Side-chain swaps in a nanobody against an anti-sigma factor antagonist

The surface this nanobody covers is a patch of short helical stretches and loops, where an exposed tyrosine, an aspartate and an arginine sit among small polar and greasy side chains. It belongs to an anti-sigma factor antagonist from Bdellovibrionales. Every structure and binding verdict here is computed, with nothing measured.

Target: MTKNIGIKIEDNGKAKVVSIEGLLDAPMASAVHERLYDVLEGDTSTLIFNLENLEYISSAGLRVLLYSAQKMQAKKGKTALCKLPKNVQRVLDISGLNTVFTIYPDVSEAIAAMA

Starting nanobody: QVQLQESGGGLVQPGGSLRLSCAASGDISSYEDTGWYRQSPGKQRELVATISSDGFTFHVYSVKGRFTISRENAKNAWYLQMNSLKPEDTGVYYCHADLNVGSLSWGQGTQVTVSS

This is the structural model for those sequences.
């Protein structure tokens, strides 16, 4: 049992809302991956990442998000990112990954669009 | 398989400076993220600074303005310039590299002690 104070997973019907805060560095990326194992292997159809309080994302963090999106797509599910802080959006833009993810302004809009 | 070795640690008075170096055993041009972590006695290892392959730097709030990370791919090395050192900066500093999917490398650490 790991105390991952920067990771919160909430149920919203068939959706899981994963909030990540602070530094999504290499150790935290590993923790996120572990916490998401059952979600990605289960029958969850919609996965939403709420990044409102994310201060930093490493390449390892980006790869965990990409891996999650690929796993969801493989089981015909959907993945979205929400509430990207400007510094995180800049990392996506510089990395050329700004078009890889479906991005919504907030969780409510993601749920409405993906329902 | 890549080995990382830190150098440049030591004992310094408050307000002083140190420059840490991390030497990698191989070509670092393909490394996505390289950086520095530190661990104080009784605490968990914490991020200090990172620099990505595309030049994006990040410094945690507690060191911003005092520490500067840099990277020289041609020398297979990255550095941490530490200025205006405080006793709170005391700890073991580890260099870190994120090589590829799921592959993390850490150095063995170098001690930095800031005390009068």
């Amino acid at each position: 049992m790991t105390k991952n104070i920067g990771i919160k997973i909430e149920d919203n019907g068939k959706a899981k809302v994963v909030s990540i805060e602070g530094l999504l560095d290499a150790p935290m990326a590993s923790a996120v991956h572990e916490r998401l194992y059952d979600v990605l292997e289960g029958d969850t159809s919609t996965l939403i990442f709420n990044l409102e309080n994310l201060e930093y994302i490493s390449s390892a963090g980006l790869r965990v998000l990409l891996y999650s999106a690929q796993k969801m797509q493989a089981k015909k599910g959907k993945t979205a990112l929400c509430k990207l802080p400007k510094n995180v959006q800049r990392v996506l833009d510089i990395s050329g990954l700004n078009t890889v993810f479906t991005i919504y302004p907030d969780v409510s809009e993601a749920i409405a669009a993906m329902a | 398989q890549v080995q990382l070795q830190e150098s440049g640690g030591g004992l310094v008075q408050p307000g002083g400076s140190l420059r840490l170096s991390c030497a990698a055993s191989g070509d670092i041009s393909s490394y996505e993220d390289t950086g520095w972590y530190r661990q104080s006695p009784g605490k968990q290892r914490e991020l200090v600074a990172t620099i990505s392959s595309d030049g994006f730097t990040f410094h945690v709030y507690s060191v911003k303005g005092r520490f500067t990370i840099s990277r020289e791919n041609a020398k297979n090395a990255w550095y941490l310039q530490m200025n205006s050192l405080k006793p709170e900066d005391t700890g073991v500093y580890y260099c870190h590299a994120d090589l590829n999917v799921g592959s993390l490398s850490w150095g063995q650490g170098t001690q930095v002690t800031v005390s009068s």

Numbering runs sequentially along each chain. Swaps are always in the binder, and each mutant is built on and compared with the current lead, initially the starting nanobody.

What does p.Asn100Asp + p.Leu104Met do to binding? Prediction: it stays about the same, and so does the lead. In CDR3, Asn100 grazes target Arg63 and Leu104 rests on target Ala26. An acid near arginine looks sensible, but the mutant has no reliable pose to show any new contact.

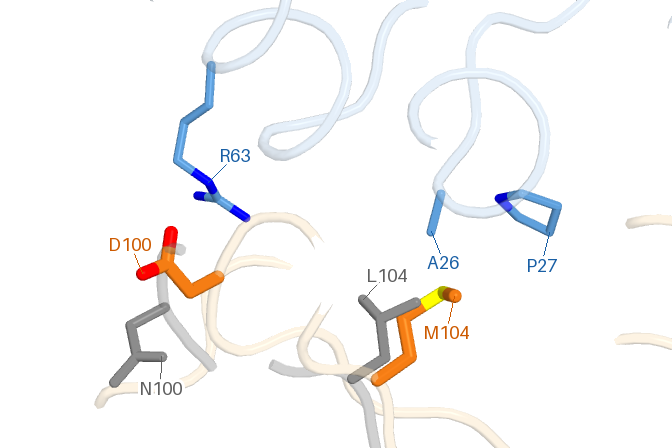
p.Asn100Asp + p.Leu104Met near target Ala26, Pro27 and Arg63, with old side chains gray, new ones orange and target residues blue. These views use one predicted model apiece and draw its polar contacts as dashes; a bond that most other predictions lack is treated as absent in the text.

Does p.Asp33Leu + p.Asp54Val give the target a stronger partner? Prediction: no, a weaker one. Asp33 in CDR1 hydrogen-bonds to the side chain and backbone of target Ser59, which leucine's side chain cannot do. Asp54 in CDR2 only brushes target Ile94. The pose is uncertain, but losing those bonds is the likelier cost.

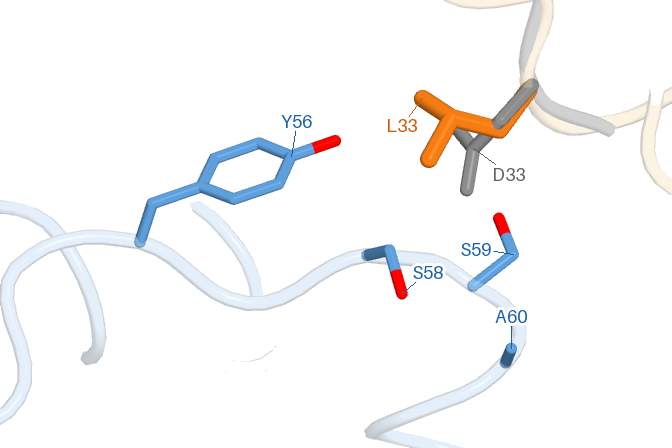
p.Asp33Leu, laid onto the lead's pose, near target Ser58, Ser59 and Ala60.

With p.Phe58Arg + p.Val101Met, does the binder become less sticky? Prediction: yes, less sticky. Phe58 in CDR2 lies against target Leu23 and Tyr56, a greasy spot that probably suits a charge poorly. Val101 in CDR3 hardly reaches target Arg63. No dependable pose emerges, and either swap could contribute.

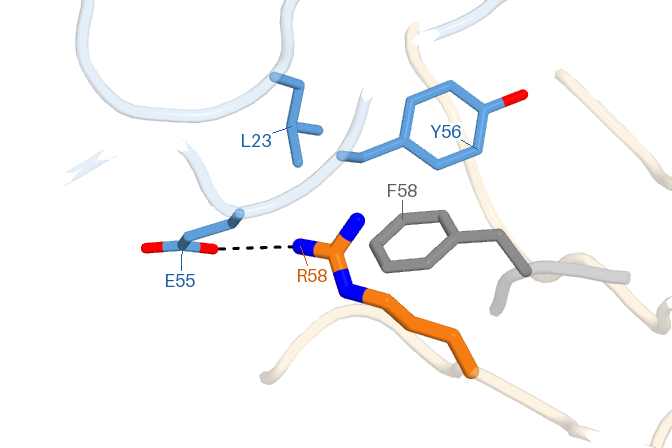
p.Phe58Arg near target Leu23, Glu55 and Tyr56.

Does p.Asn100Asp + p.Val101Ile + p.Leu104Met enhance binding? Prediction: yes, and this becomes the current lead. Where valine only skimmed target Arg63, Ile101 nestles against target His33, Arg63 and Val64. Met104 spans target Ala26 and Pro27, while Asp100 remains marginal. Binder Glu32 now leans on that arginine, and binder Asp98 loses its salt bridge to it. Only Ile101 separates this from the first mutant, so in this background its extra carbon appears to fill useful space.

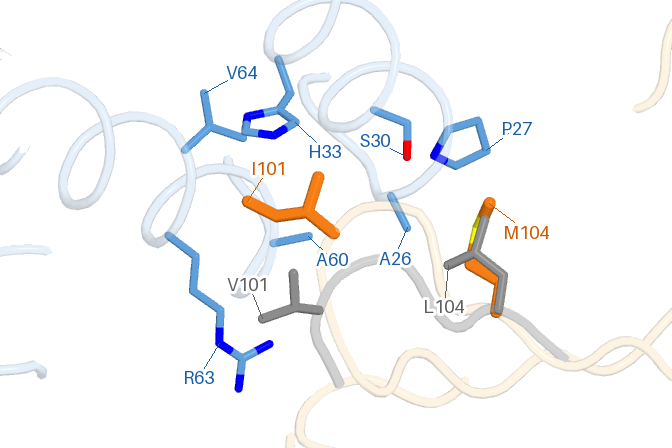
p.Val101Ile + p.Leu104Met near target Ala26, Pro27, His33, Arg63 and Val64, with the old binder laid onto the new pose.

How does p.Phe58Leu + p.Ile101Leu affect binding? Prediction: it becomes much weaker. Both swaps stay hydrophobic, but one removes the ring against target Leu23 and Tyr56, and the other moves the branch point beside target Val64. Shape may matter as much as greasiness, though the pose is unresolved.

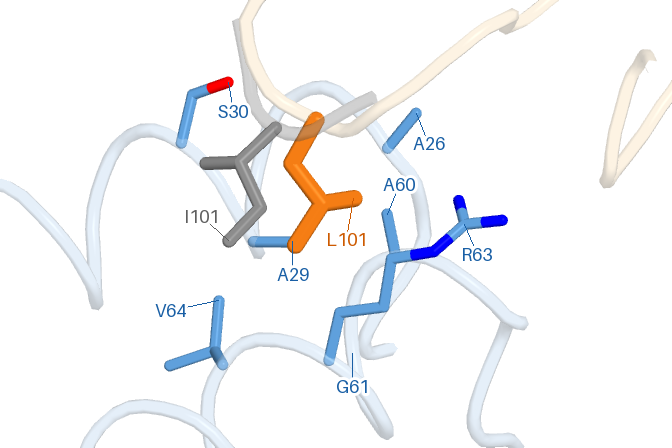
p.Ile101Leu, laid onto the lead's pose, near target Ala60, Arg63 and Val64.

Is p.Glu32Arg + p.Ile101Tyr a stronger partner for the target? Prediction: no, a far weaker one. Glu32 in CDR1 hydrogen-bonds to target Ser59 and forms a salt bridge with target Arg63. Arginine would put like charges together, and tyrosine may overfill the isoleucine's niche. Without a trustworthy pose, both explanations are inferences.

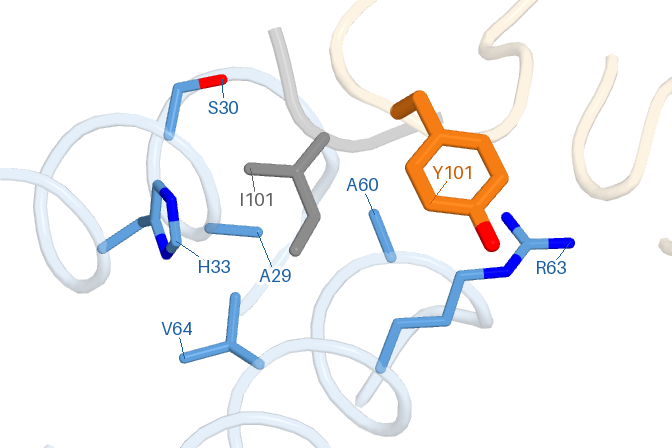
p.Ile101Tyr, laid onto the lead's pose, near target His33, Arg63 and Val64.

Does p.Glu32Ile + p.Asp100Asn + p.Ile101Tyr make the binder less sticky? Prediction: yes, less sticky. Two acids near target Arg63 disappear and the bulky tyrosine returns, with no settled pose. The drop is smaller than the previous one, which would fit a neutral residue 32 being less disruptive than a positive one, although position 100 also differs.

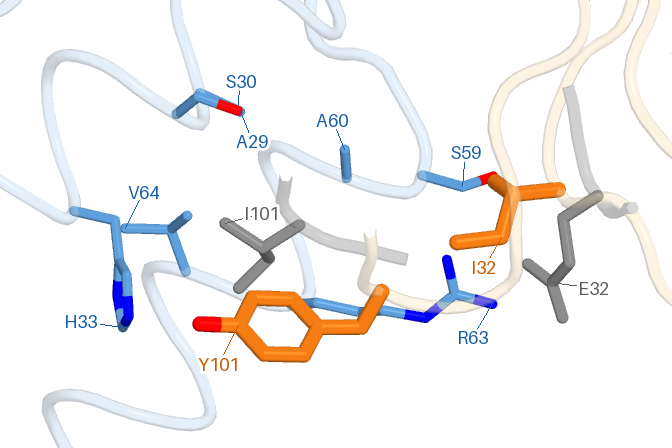
p.Glu32Ile + p.Ile101Tyr, laid onto the lead's pose, near target His33, Ser59, Arg63 and Val64.

Is binding enhanced by p.Asp33Gly + p.Phe58Leu? Prediction: no, it is sharply reduced. Glycine has no side chain to bond with target Ser59, and leucine offers target Leu23 and Tyr56 less surface than phenylalanine. Two footholds may be weakened at once, and the binder cannot be placed with confidence.

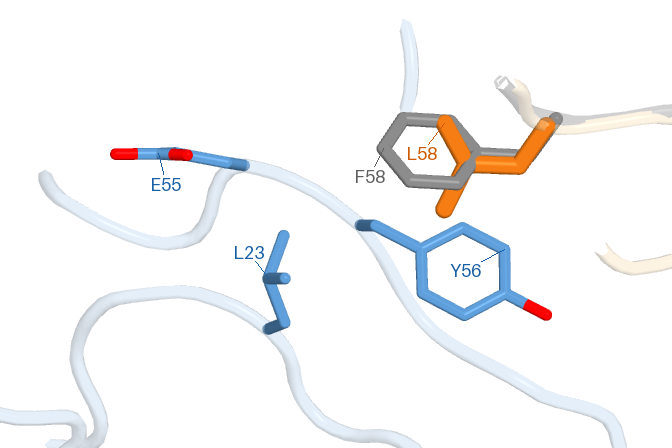
p.Phe58Leu, laid onto the lead's pose, near target Leu23, Glu55 and Tyr56.

What consequence does p.Thr50Val + p.Asp98Tyr have for binding? Prediction: it becomes much weaker. Thr50 in CDR2 hydrogen-bonds to target Tyr56, and valine keeps its shape without the hydroxyl. Asp98 in CDR3 sits against target Ala26, where a ring may not fit. No firm pose confirms either idea.

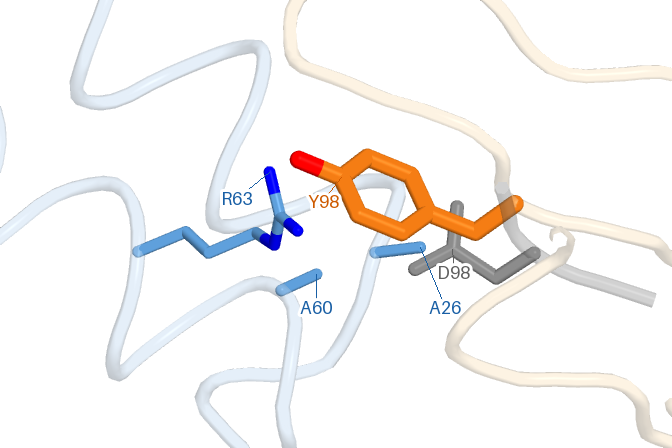
p.Asp98Tyr near target Ala26, Ala60 and Arg63.

Does the target gain a stronger partner in p.Thr50Ile + p.Phe58Leu? Prediction: no, a much weaker one. The binding geometry is unclear, but both swaps face target Tyr56, which would lose a hydrogen-bond partner and an aromatic neighbour together.

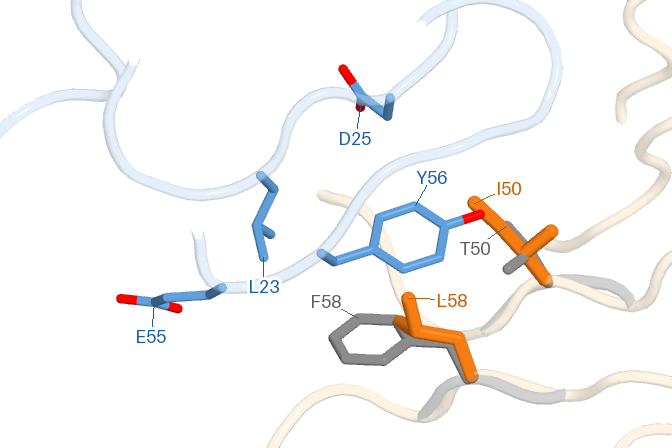
p.Thr50Ile + p.Phe58Leu, laid onto the lead's pose, near target Leu23 and Tyr56.

Is the binder less sticky with p.Thr50Tyr + p.Phe58Tyr? Prediction: yes, far less. Position 50 keeps a hydroxyl, but on a much longer side chain, and the ring at 58 gains one beside target Leu23. Crowding around target Tyr56 is plausible, though the pose remains in doubt.

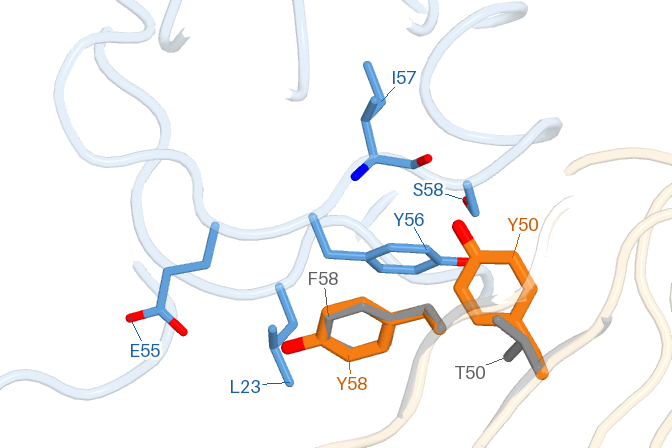
p.Thr50Tyr + p.Phe58Tyr, laid onto the lead's pose, near target Leu23, Glu55 and Tyr56.

Does p.Ser30Arg + p.Asp54Gly enhance binding? Prediction: yes, and both swaps enter the current lead. Neither position, in CDR1 and CDR2 respectively, holds a steady target contact before or after, but binder Phe56 now settles against target Ile94. Glycine may let CDR2 adjust, though the contacts do not reveal which swap helps.

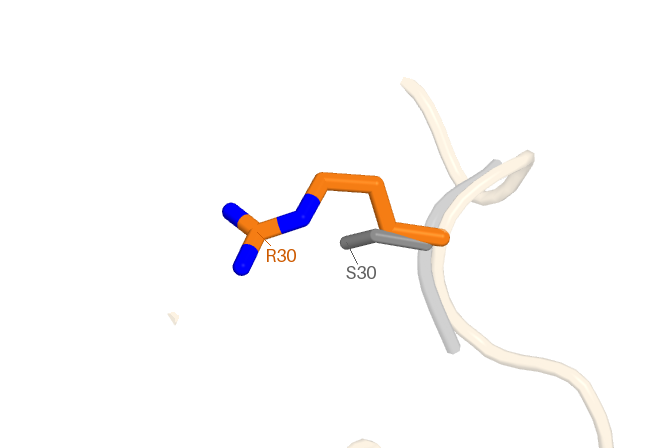
p.Ser30Arg, with no target residue close enough to draw.

What happens to binding with p.Leu99Lys + p.Gly102Ala + p.Met104Phe? Prediction: it becomes much weaker. In CDR3, Lys99 keeps leucine's backbone hydrogen bond to target Arg63 but brings positive charge near it. Ala102 loses glycine's backbone bond to target Ser30, and Phe104 retains target Ala26 while letting go of Pro27. The loop seems to fit less closely, with no single swap clearly responsible.

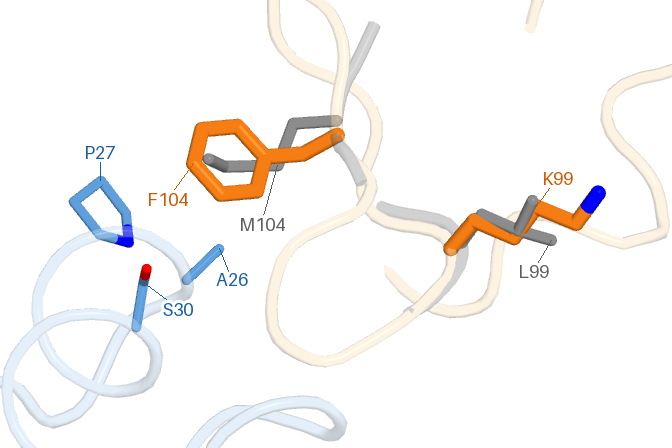
p.Leu99Lys + p.Met104Phe near target Ala26, Pro27 and Ser30.

Does p.Asp98Gly + p.Leu99Ser offer the target a stronger partner? Prediction: no, a far weaker one. Glycine removes the side chain touching target Ala26. Serine could in principle keep the backbone bond to target Arg63, but shrinking both residues may loosen CDR3. The mutant has no convincing pose.

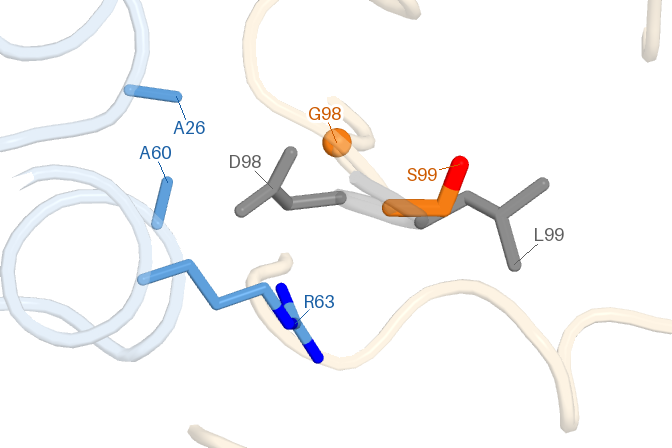
p.Asp98Gly + p.Leu99Ser near target Ala26, Ala60 and Arg63.

With p.Asp98Glu + p.Asp100Arg, does the binder lose stickiness? Prediction: yes, a great deal. Glutamate lengthens the side chain against target Ala26, while arginine replaces an acid at the edge of target Arg63. Crowding and repulsion are candidates, but the pose is too uncertain to choose.

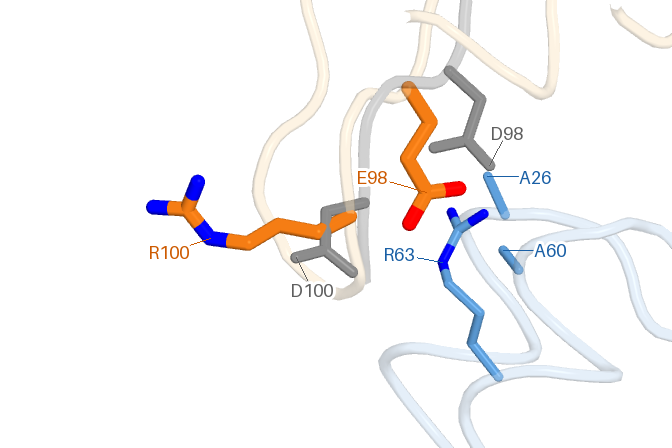
p.Asp98Glu + p.Asp100Arg near target Ala26, Ala60 and Arg63.

Does p.Thr34Tyr + p.Phe56Ile enhance binding? Prediction: yes, greatly, making this the current lead. Position 34 in CDR1 has no lasting target contact with either side chain. Ile56 in CDR2 meets target Ile94 as phenylalanine did, and binder Asp100 now presses against target Arg63. Better loop seating is possible, but these contacts do not explain so large a gain or separate the swaps.

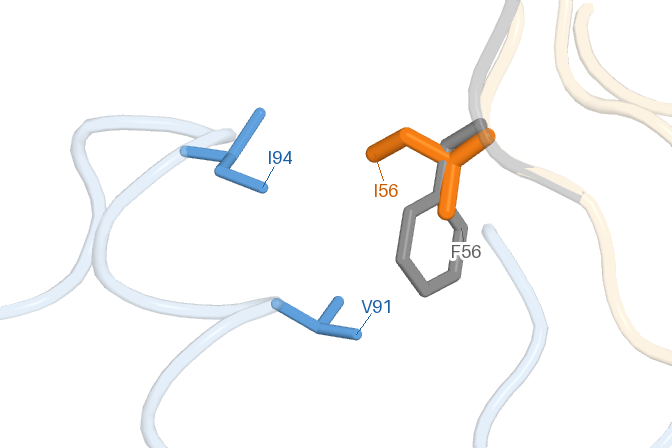
p.Phe56Ile near target Val91 and Ile94.

How does binding respond to p.Asp33Tyr + p.Phe58Tyr + p.Asp100Asn? Prediction: it becomes much weaker. In the current lead, Asp100 forms a salt bridge with target Arg63, which neutral asparagine cannot. The tyrosines replace the compact acid at target Ser59 and add polarity beside target Leu23. All three could hurt, and no clear pose emerges.

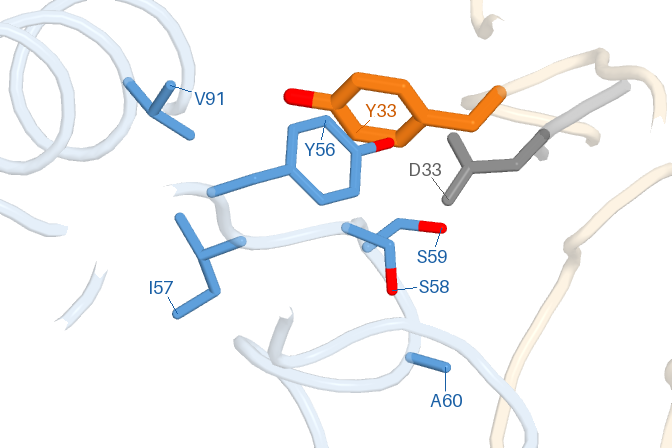
p.Asp33Tyr near target Tyr56, Ser58, Ser59 and Ala60.

Does p.Phe58Leu + p.Asp100Tyr give the target a stronger partner? Prediction: no, a far weaker one. The swaps remove the ring against target Leu23 and Tyr56 and the charge paired with target Arg63. Either loss could matter, and the placement is again unreliable.

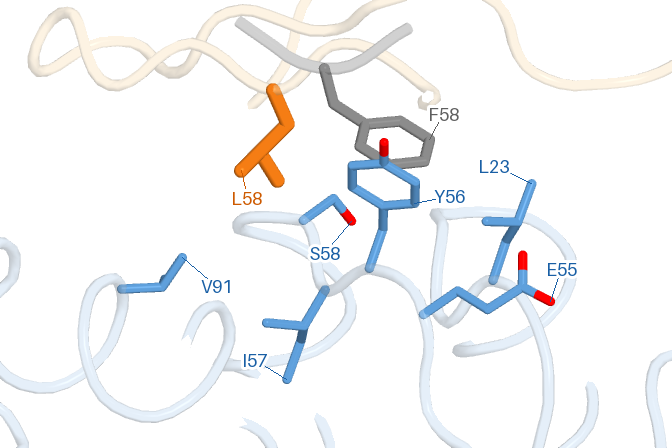
p.Phe58Leu near target Leu23, Glu55 and Tyr56.

The best design overall therefore carries p.Ser30Arg + p.Thr34Tyr + p.Asp54Gly + p.Phe56Ile + p.Asn100Asp + p.Val101Ile + p.Leu104Met. It has a confidently modelled interface and is predicted to bind far better than the start.

Final nanobody: QVQLQESGGGLVQPGGSLRLSCAASGDISRYEDYGWYRQSPGKQRELVATISSGGITFHVYSVKGRFTISRENAKNAWYLQMNSLKPEDTGVYYCHADLDIGSMSWGQGTQVTVSS

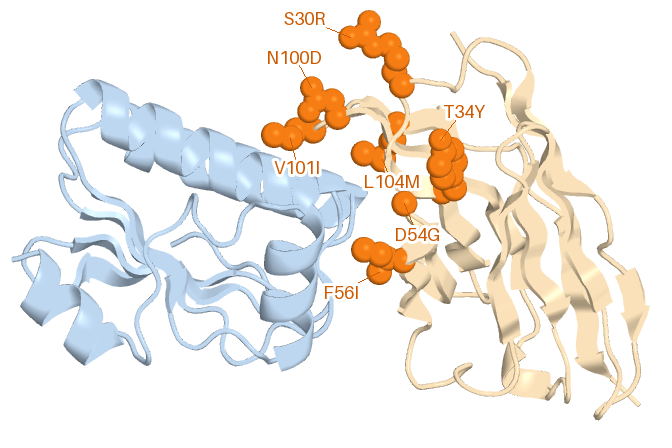
The whole final complex, with the target pale blue, the binder pale orange and side chains that differ from the start as orange spheres.

For this target, the predictions favor acids at binder positions 32 and 100 to pair with target Arg63, and aspartate at 33 to hydrogen-bond with target Ser59. Around target Leu23 and Tyr56, they favor the binder's Phe58 and Leu47 for packing and Thr50 for a hydrogen bond to the tyrosine. Framework Tyr37, never swapped, bonds to target Asp25 and touches Pro27.

Elsewhere they favor a close fit: binder Ile101 against target His33, Arg63 and Val64, binder Met104 over target Ala26 and Pro27, and binder Ile56 on target Ile94. Compact Asp98 sits by target Ala26, and Gly102 bonds through its backbone to target Ser30. Binder Arg30, Tyr34 and Gly54 accompany predicted gains without steady contacts of their own.

Because swaps came in groups, the warnings are inferences. The predictions argue against positive charge near target Arg63, bulky rings at binder positions 50, 98 and 101, and replacing binder Asp33, Thr50 or Phe58, since every mutant that did so is predicted to bind more weakly.